Side-chain replacements in a minibinder against an MT0933-like antitoxin

We start with a 92-residue helical minibinder that lays its first and fourth helices against the helices of its target, a bacterial MT0933-like antitoxin protein. The structures and binding effects here are all predictions, not measurements, and they may be mistaken.

Here is the target: MSQLGQLKGQIESIAQQAKSTGGQLSAFKAKFSQAAGQVQSTIGGSAQSKDKEVVQAIQDAQSKVDAAVEALNQAARVAAAYGQSL

And here is the starting design: SKEKEKLREVAEVIEKSRELTLDPAANLAKKMFGEKAAEVILEHAEKHDYDAREELAKAMGGDEEMADIFQSLLNLIKNDYEQKKQLEKLLQ

A model of the two together, with the target as the first chain:
Amino acid sequence: MSQLGQLKGQIESIAQQAKSTGGQLSAFKAKFSQAAGQVQSTIGGSAQSKDKEVVQAIQDAQSKVDAAVEALNQAARVAAAYGQSL
Amino acid sequence: SKEKEKLREVAEVIEKSRELTLDPAANLAKKMFGEKAAEVILEHAEKHDYDAREELAKAMGGDEEMADIFQSLLNLIKNDYEQKKQLEKLLQ
């Protein structure tokens, strides 16, 4: 394997890892929802401001996770394009 | 060179993904379980010591299922860190 072929392989591996991490992170959005649901169920009928703070934190986390997934997909596209140009 | 600029761009985007994941994870842990849970997450990420499972469970009142969930999230943040390190080696 040439030096250039080795670099190409390393870059394409980085692209695949970024894409894989993004997919796993996207799947974790449901786990954030589950965690919040378990907390709200444990608190019971005490639907007070604390419950609303947890819901807001979940919505914020889901929004930020969406942005992180988009960033990882962008990193994967840039890396893949560079690796293909080699 | 243009090639190094592309690798630097990828590293910067991966770091942004890490920040966008870490901060809300710590805030959610804080709201659900208190300051200690958030501190465990942030301190382990800052030290790049991503094996926090036992400390997470303790900070979460022994909730093993929640500790597993947040540890899995830390493992994803670890992936971003390790990719950034790999890219930094290529930039040298």

The binder's first helix runs from target Y82 down to E53, crossing an alanine-rich stretch on the way. Its fourth helix covers the target from A35 back to L7, including F28 and I14. We compare each mutant with the baseline, meaning the best design so far, and replacements always refer to the binder.

We begin in the first helix with S17V, and predicted binding is weaker. The serine rests against target A68 and L72, whereas valine keeps only L72. Valine branches right next to the backbone, which may be an awkward shape where two helices meet.

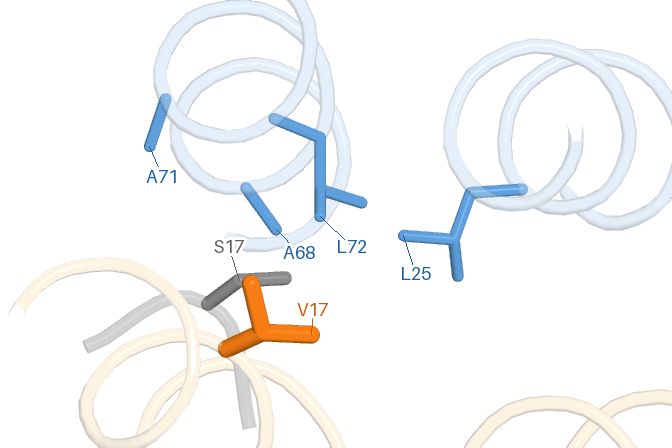
S17V near target A68 and L72, with the old side chain in gray, the new one in orange and target residues in blue. Each close-up shows one of several predicted models, with close polar atoms joined by dashes; the text counts only contacts that most of the models share.

One turn along, L20F makes predicted affinity far lower. The leucine lies over target A67 and A68, and with phenylalanine the model cannot place the binder reliably. Alanines let a neighboring helix come close, so a rigid ring may have too little room.

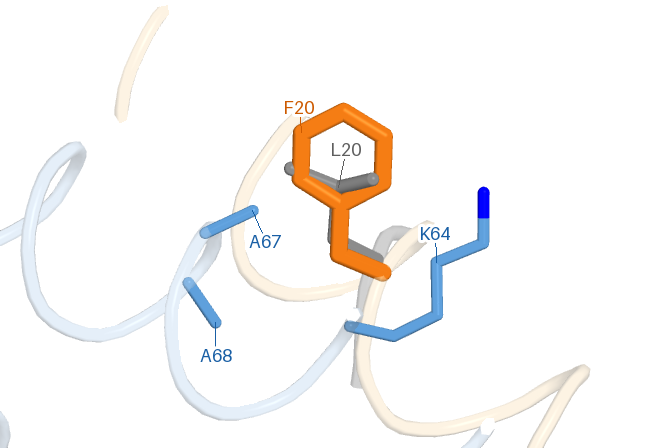
L20F beside target K64, A67 and A68.

Pairing S17W with L20V gives a mutant that is much less likely to bind, by the model. Both original residues touch target A68, and no dependable complex emerges once they change. Tryptophan could crowd this spot, but the pair cannot tell us which replacement is responsible.

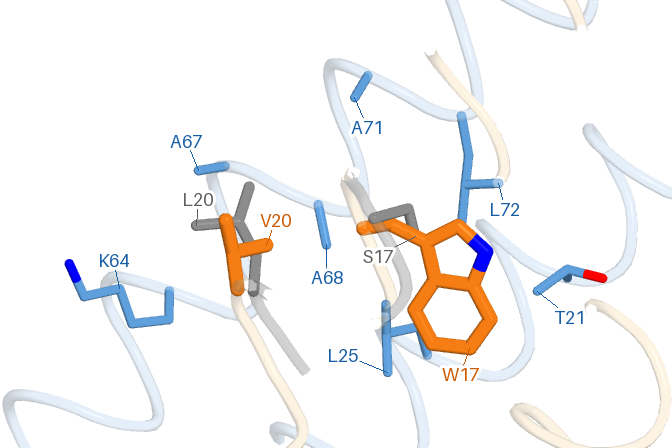
S17W and L20V with target A67, A68 and L72.

Now take L20V alone: predicted binding is again far weaker, so the tryptophan is not needed for a large loss. There is no trustworthy structure to inspect, but valine may be too short to cover target A67 and A68. With both a larger and a smaller side chain disfavored, leucine's particular shape seems to matter.

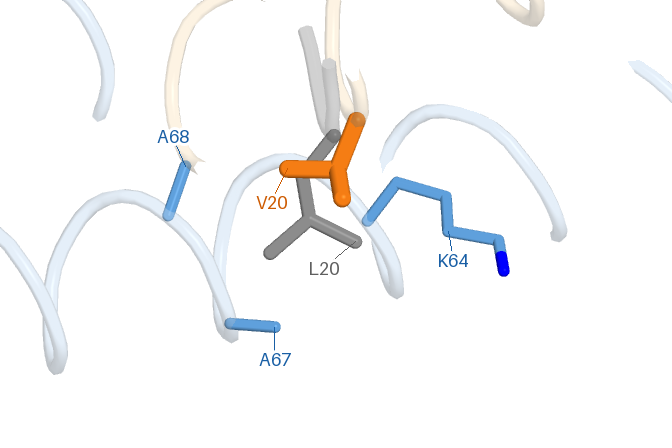
L20V opposite target K64, A67 and A68.

Over on the fourth helix, Q83F with L87Y has a strongly negative predicted effect. Binder Q83 hydrogen bonds to the backbone of target I14 and leans on Q17 and A18, while binder L87 touches that same isoleucine. With two aromatic rings here, the docking becomes uncertain. The missing amide or the added bulk could be the cause.

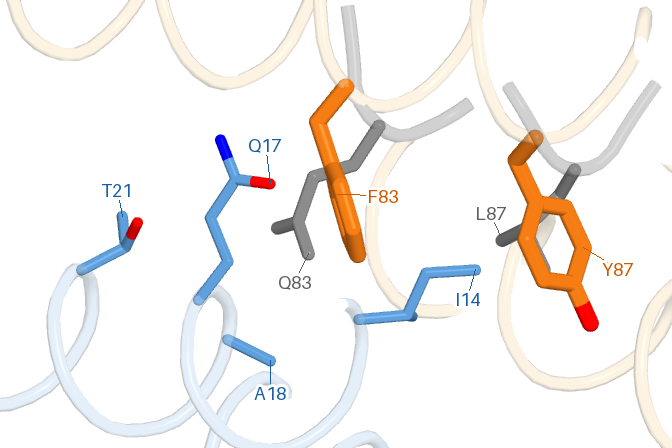
Q83F and L87Y near target I14, Q17 and A18.

In the same helix, E65D with L87V gives higher predicted affinity. Binder E65 only grazes target Q38, and the shorter aspartate has no lasting contact. Valine at 87 meets target I14, as leucine did. Elsewhere, binder M32 picks up target V54 and binder L90 picks up target Q10, while binder L7 leaves target I11. The binder may be settling a little differently, though we cannot credit either replacement alone. Both go into the baseline.

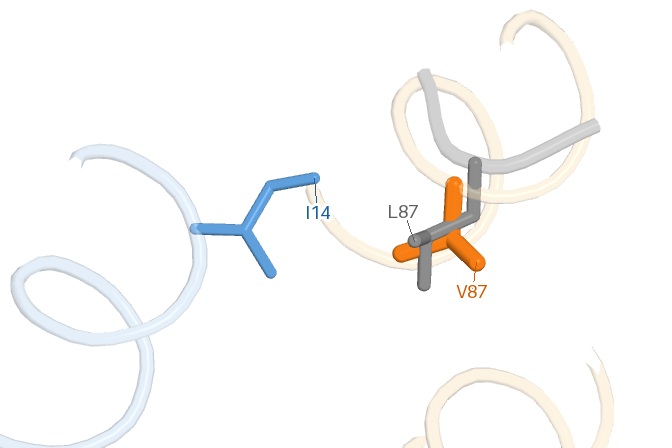
L87V next to target I14.

With E9Q, in the first helix, predicted binding weakens. In this baseline the glutamate hydrogen bonds to target Q74 and lies against V78. Glutamine keeps the V78 contact but not the bond, perhaps because a neutral amide is a poorer acceptor than a carboxylate. Among more distant shifts, binder Q86 loses its hydrogen bond to target Q17.

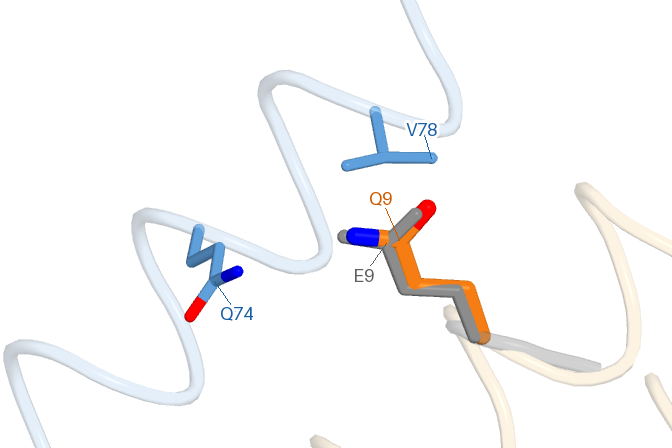
E9Q with target Q74 and V78.

Next comes Q83F by itself, and predicted affinity is far lower. The glutamine sits against target Q17 and A18, and the mutant finds no convincing binding position. This baseline shows no hydrogen bond from binder Q83 to target I14, so we cannot simply blame a broken bond.

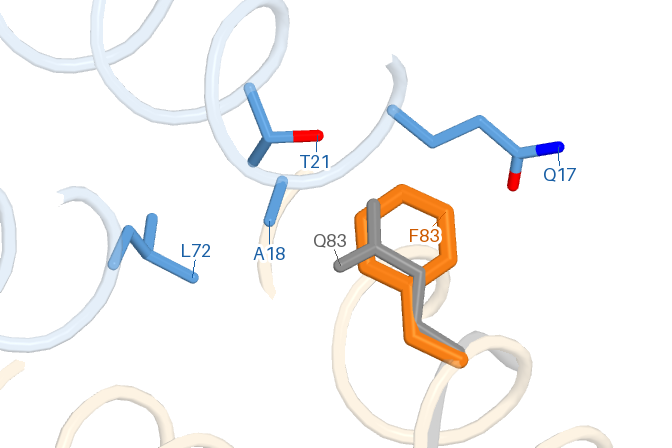
Q83F near target Q17, A18 and T21.

Combining V13A with Q83F also has a large negative predicted effect. Binder V13 normally touches target A71, Q74 and A75, but the new complex is too uncertain to read. Since Q83F does comparable harm alone, we learn little about the alanine.

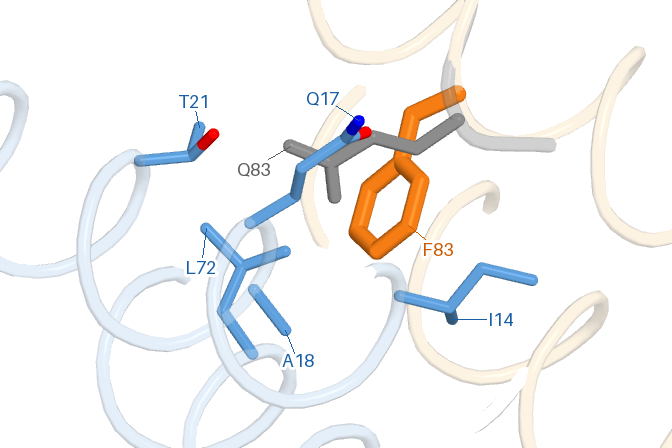
Q83F among target I14, Q17 and A18.

K31D and M66F change both contacting helices at once, and the model finds this mutant far less likely to bind. Binder K31 forms a salt bridge with target E53, and binder M66 rests on target A35. Aspartate would put like charges face to face, a plausible penalty. Without a reliable structure or separate mutants, though, the phenylalanine remains a suspect too.

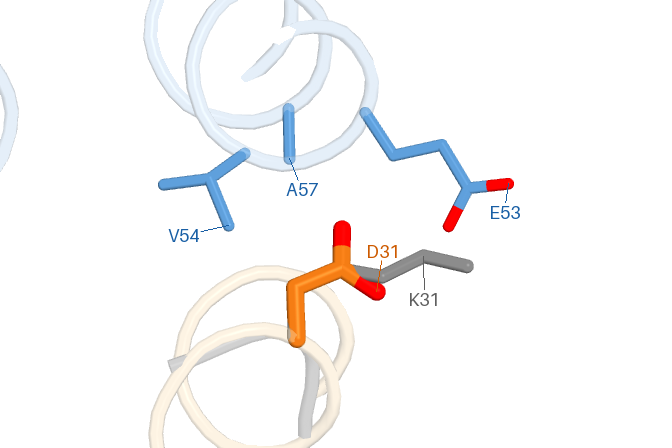
K31D beside target E53, V54 and A57.

For S17V together with Q83K, predicted binding is much weaker. In this baseline, binder S17 hydrogen bonds to the backbone of target A68, which a valine side chain cannot do. Lysine, meanwhile, would bring a charge up to target Q17 and A18. The model settles on no clear arrangement, and either replacement could contribute.

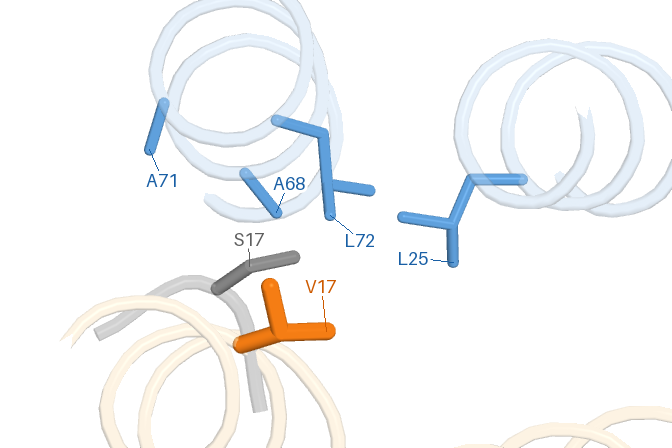
S17V with target L25, A68, A71 and L72.

N79I, in the fourth helix, lowers predicted affinity. The asparagine just brushes target T21 and Q24, while isoleucine settles against target Q17. At the same time, binder Q86 loses its hydrogen bond to that glutamine, and binder M32 and L90 let go of target V54 and Q10, respectively. A new contact can apparently cost more than it brings.

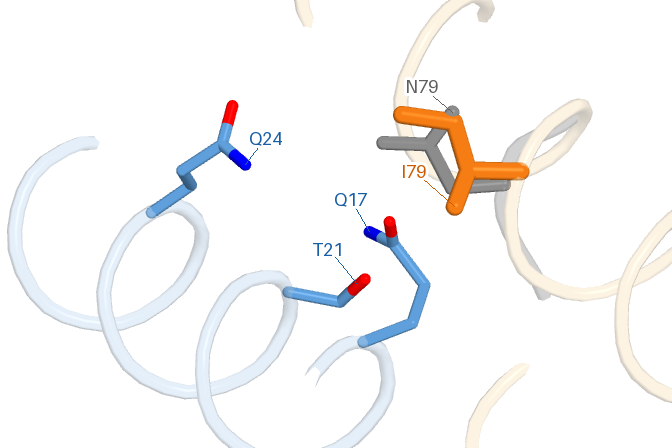
N79I near target Q17, T21 and Q24.

Now consider L20K with F70L, where the predicted effect is strongly negative. No credible complex results, and lysine would put a charge where leucine covers the nonpolar target A67 and A68. Binder F70 has no consistent contact with the target, although replacing it might disturb the binder's own fold.

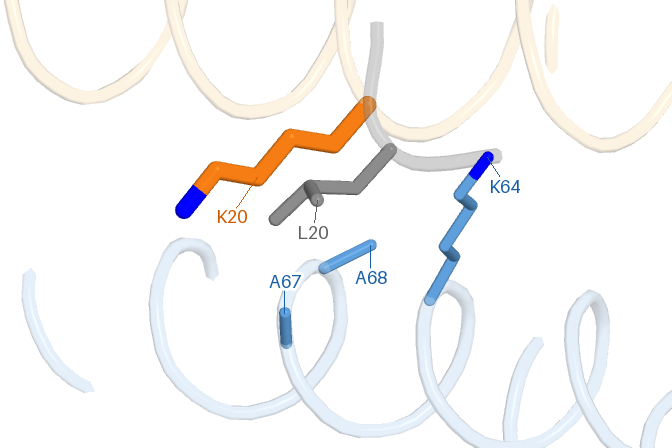
L20K facing target K64, A67 and A68.

Toward the end of the first helix, N27Y gives weaker predicted binding. The asparagine hardly reaches target A57, and tyrosine makes fuller contact with it. The contacts do not explain this loss.

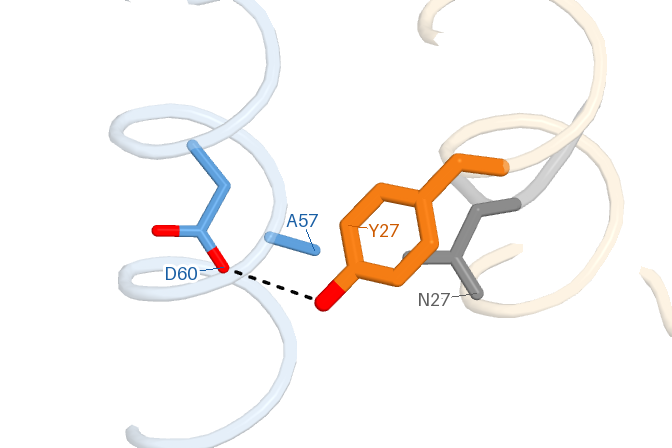
N27Y alongside target A57 and D60.

We return to V13A, this time alone, and predicted affinity is far higher. Valine touches target A71, Q74 and A75, while alanine touches only A75. Binder K16 now reaches target A71, and binder L90 loses target Q10. Removing a branched side chain may let the helices seat more comfortably, and alanine also favors helix formation. Q83F evidently masked this benefit earlier. V13A joins E65D and L87V in the baseline.

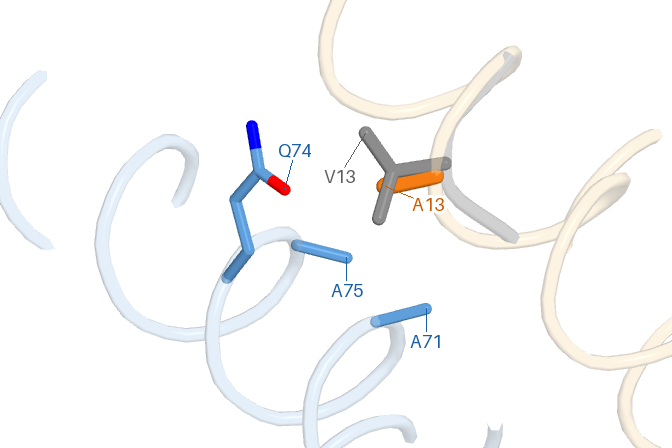
V13A opposite target A71, Q74 and A75.

From there, A13N with P24V makes predicted binding stronger. Asparagine spans target A71, Q74 and A75. Valine keeps the proline's contacts with target A61 and K64 and adds F32 and V65. Target K64 also gains a salt bridge with binder D23 and a contact with binder L20, although binder S17 loses its hydrogen bond. Taking proline out of a helix may regularize it while valine fills a nonpolar space, but we cannot separate that from the asparagine's effect. Both replacements are carried forward.

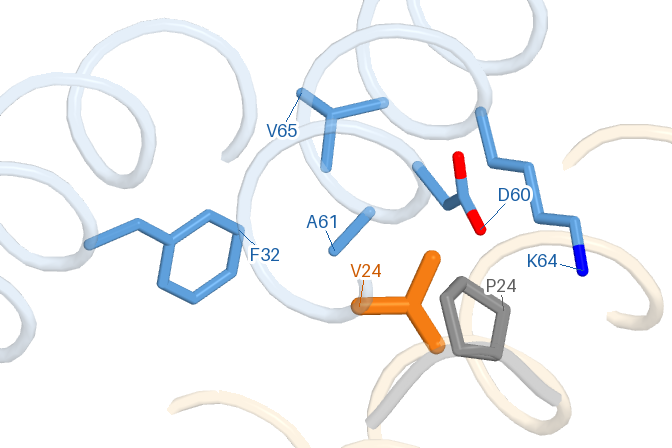
P24V among target F32, A61, K64 and V65.

S17A leaves predicted affinity about the same. Alanine touches target A68 and L72 just as serine does, and binder L76 gains a contact with target T21. The hydroxyl seems dispensable here, suggesting that small size is what counts. The baseline keeps its serine.

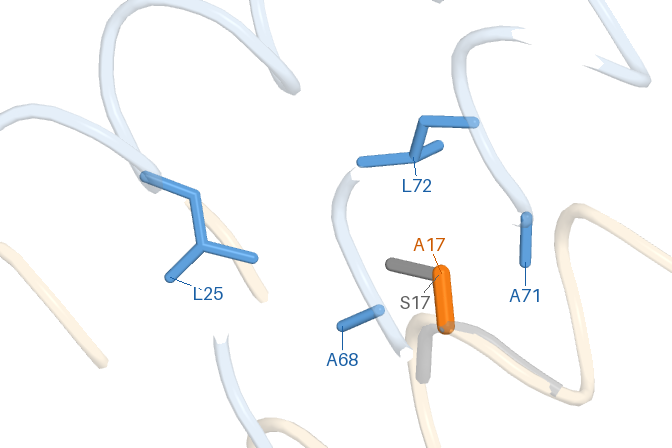
S17A next to target A68 and L72.

When K31Q accompanies Q83F, the predicted effect is negative. Binder K31 has a backbone hydrogen bond with target K50 and touches E53 and A57, and glutamine retains only A57. Phenylalanine still lies against target I14, Q17 and A18, but lacks the bond that binder Q83 makes to the I14 backbone in this baseline. Binder S17 regains its bond to target A68, yet the polar losses at either replaced site may outweigh that.

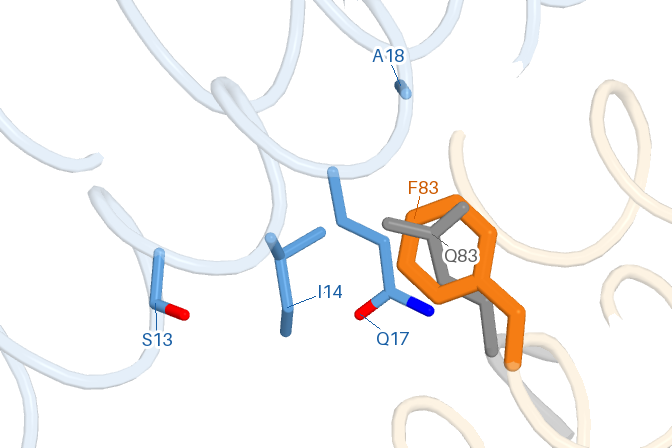
Q83F with target S13, I14, Q17 and A18.

With Q83W, predicted binding is essentially unchanged. Tryptophan gives up the backbone bond to target I14 and the contact with A18, stays against I14 and Q17, and extends to S13. Binder L76 also reaches target T21. The broad ring may make up for the lost bond, so bulk alone is an unlikely explanation for the phenylalanine results, although most of those came from earlier baselines. The glutamine stays.

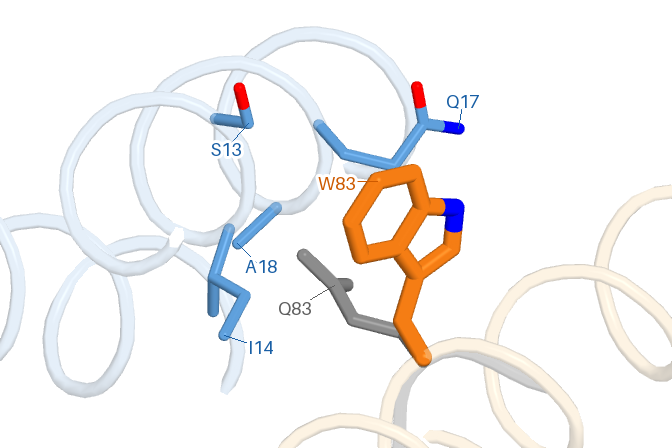
Q83W near target S13, I14, Q17 and A18.

The best design overall therefore carries V13N, P24V, E65D and L87V relative to the start. Its predicted binding is far stronger than the starting design's, and its interface is modelled with confidence.

Here is its sequence: SKEKEKLREVAENIEKSRELTLDVAANLAKKMFGEKAAEVILEHAEKHDYDAREELAKAMGGDEDMADIFQSLLNLIKNDYEQKKQVEKLLQ

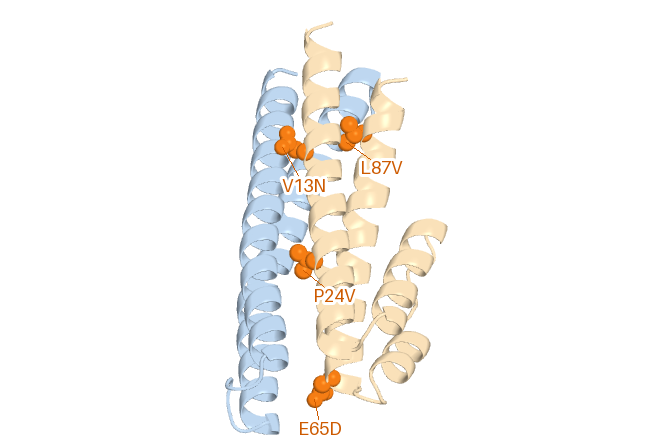
The whole final complex, with the target in pale blue, the binder in pale orange and side chains that differ from the start as orange spheres.

So what does this target want? Along the binder's first helix, the predictions favor a close fit to the target's alanines. That means leucine at 20, over target A67 and A68, and a small serine or alanine at 17. At 13, alanine is much preferred to valine, and asparagine does well in company with valine at 24, which reaches target F32 and V65. Toward the ends of that helix, the predictions favor binder E9 opposite target Q74 and binder K31 near target E53, though the lysine is only ever replaced alongside another residue.

On the fourth helix, binder I69, L73 and L76 gather around target F28, a nonpolar patch that these mutants leave untested. Position 83 is served about equally by glutamine or tryptophan, and valine at 87, against target I14, is favored together with aspartate at 65.

The predictions argue against phenylalanine or valine at binder position 20, valine at 17, glutamine at 9 and phenylalanine at 83. They also discourage tyrosine at 27 and isoleucine at 79, where fuller contact at the edge of the interface comes with lower predicted affinity.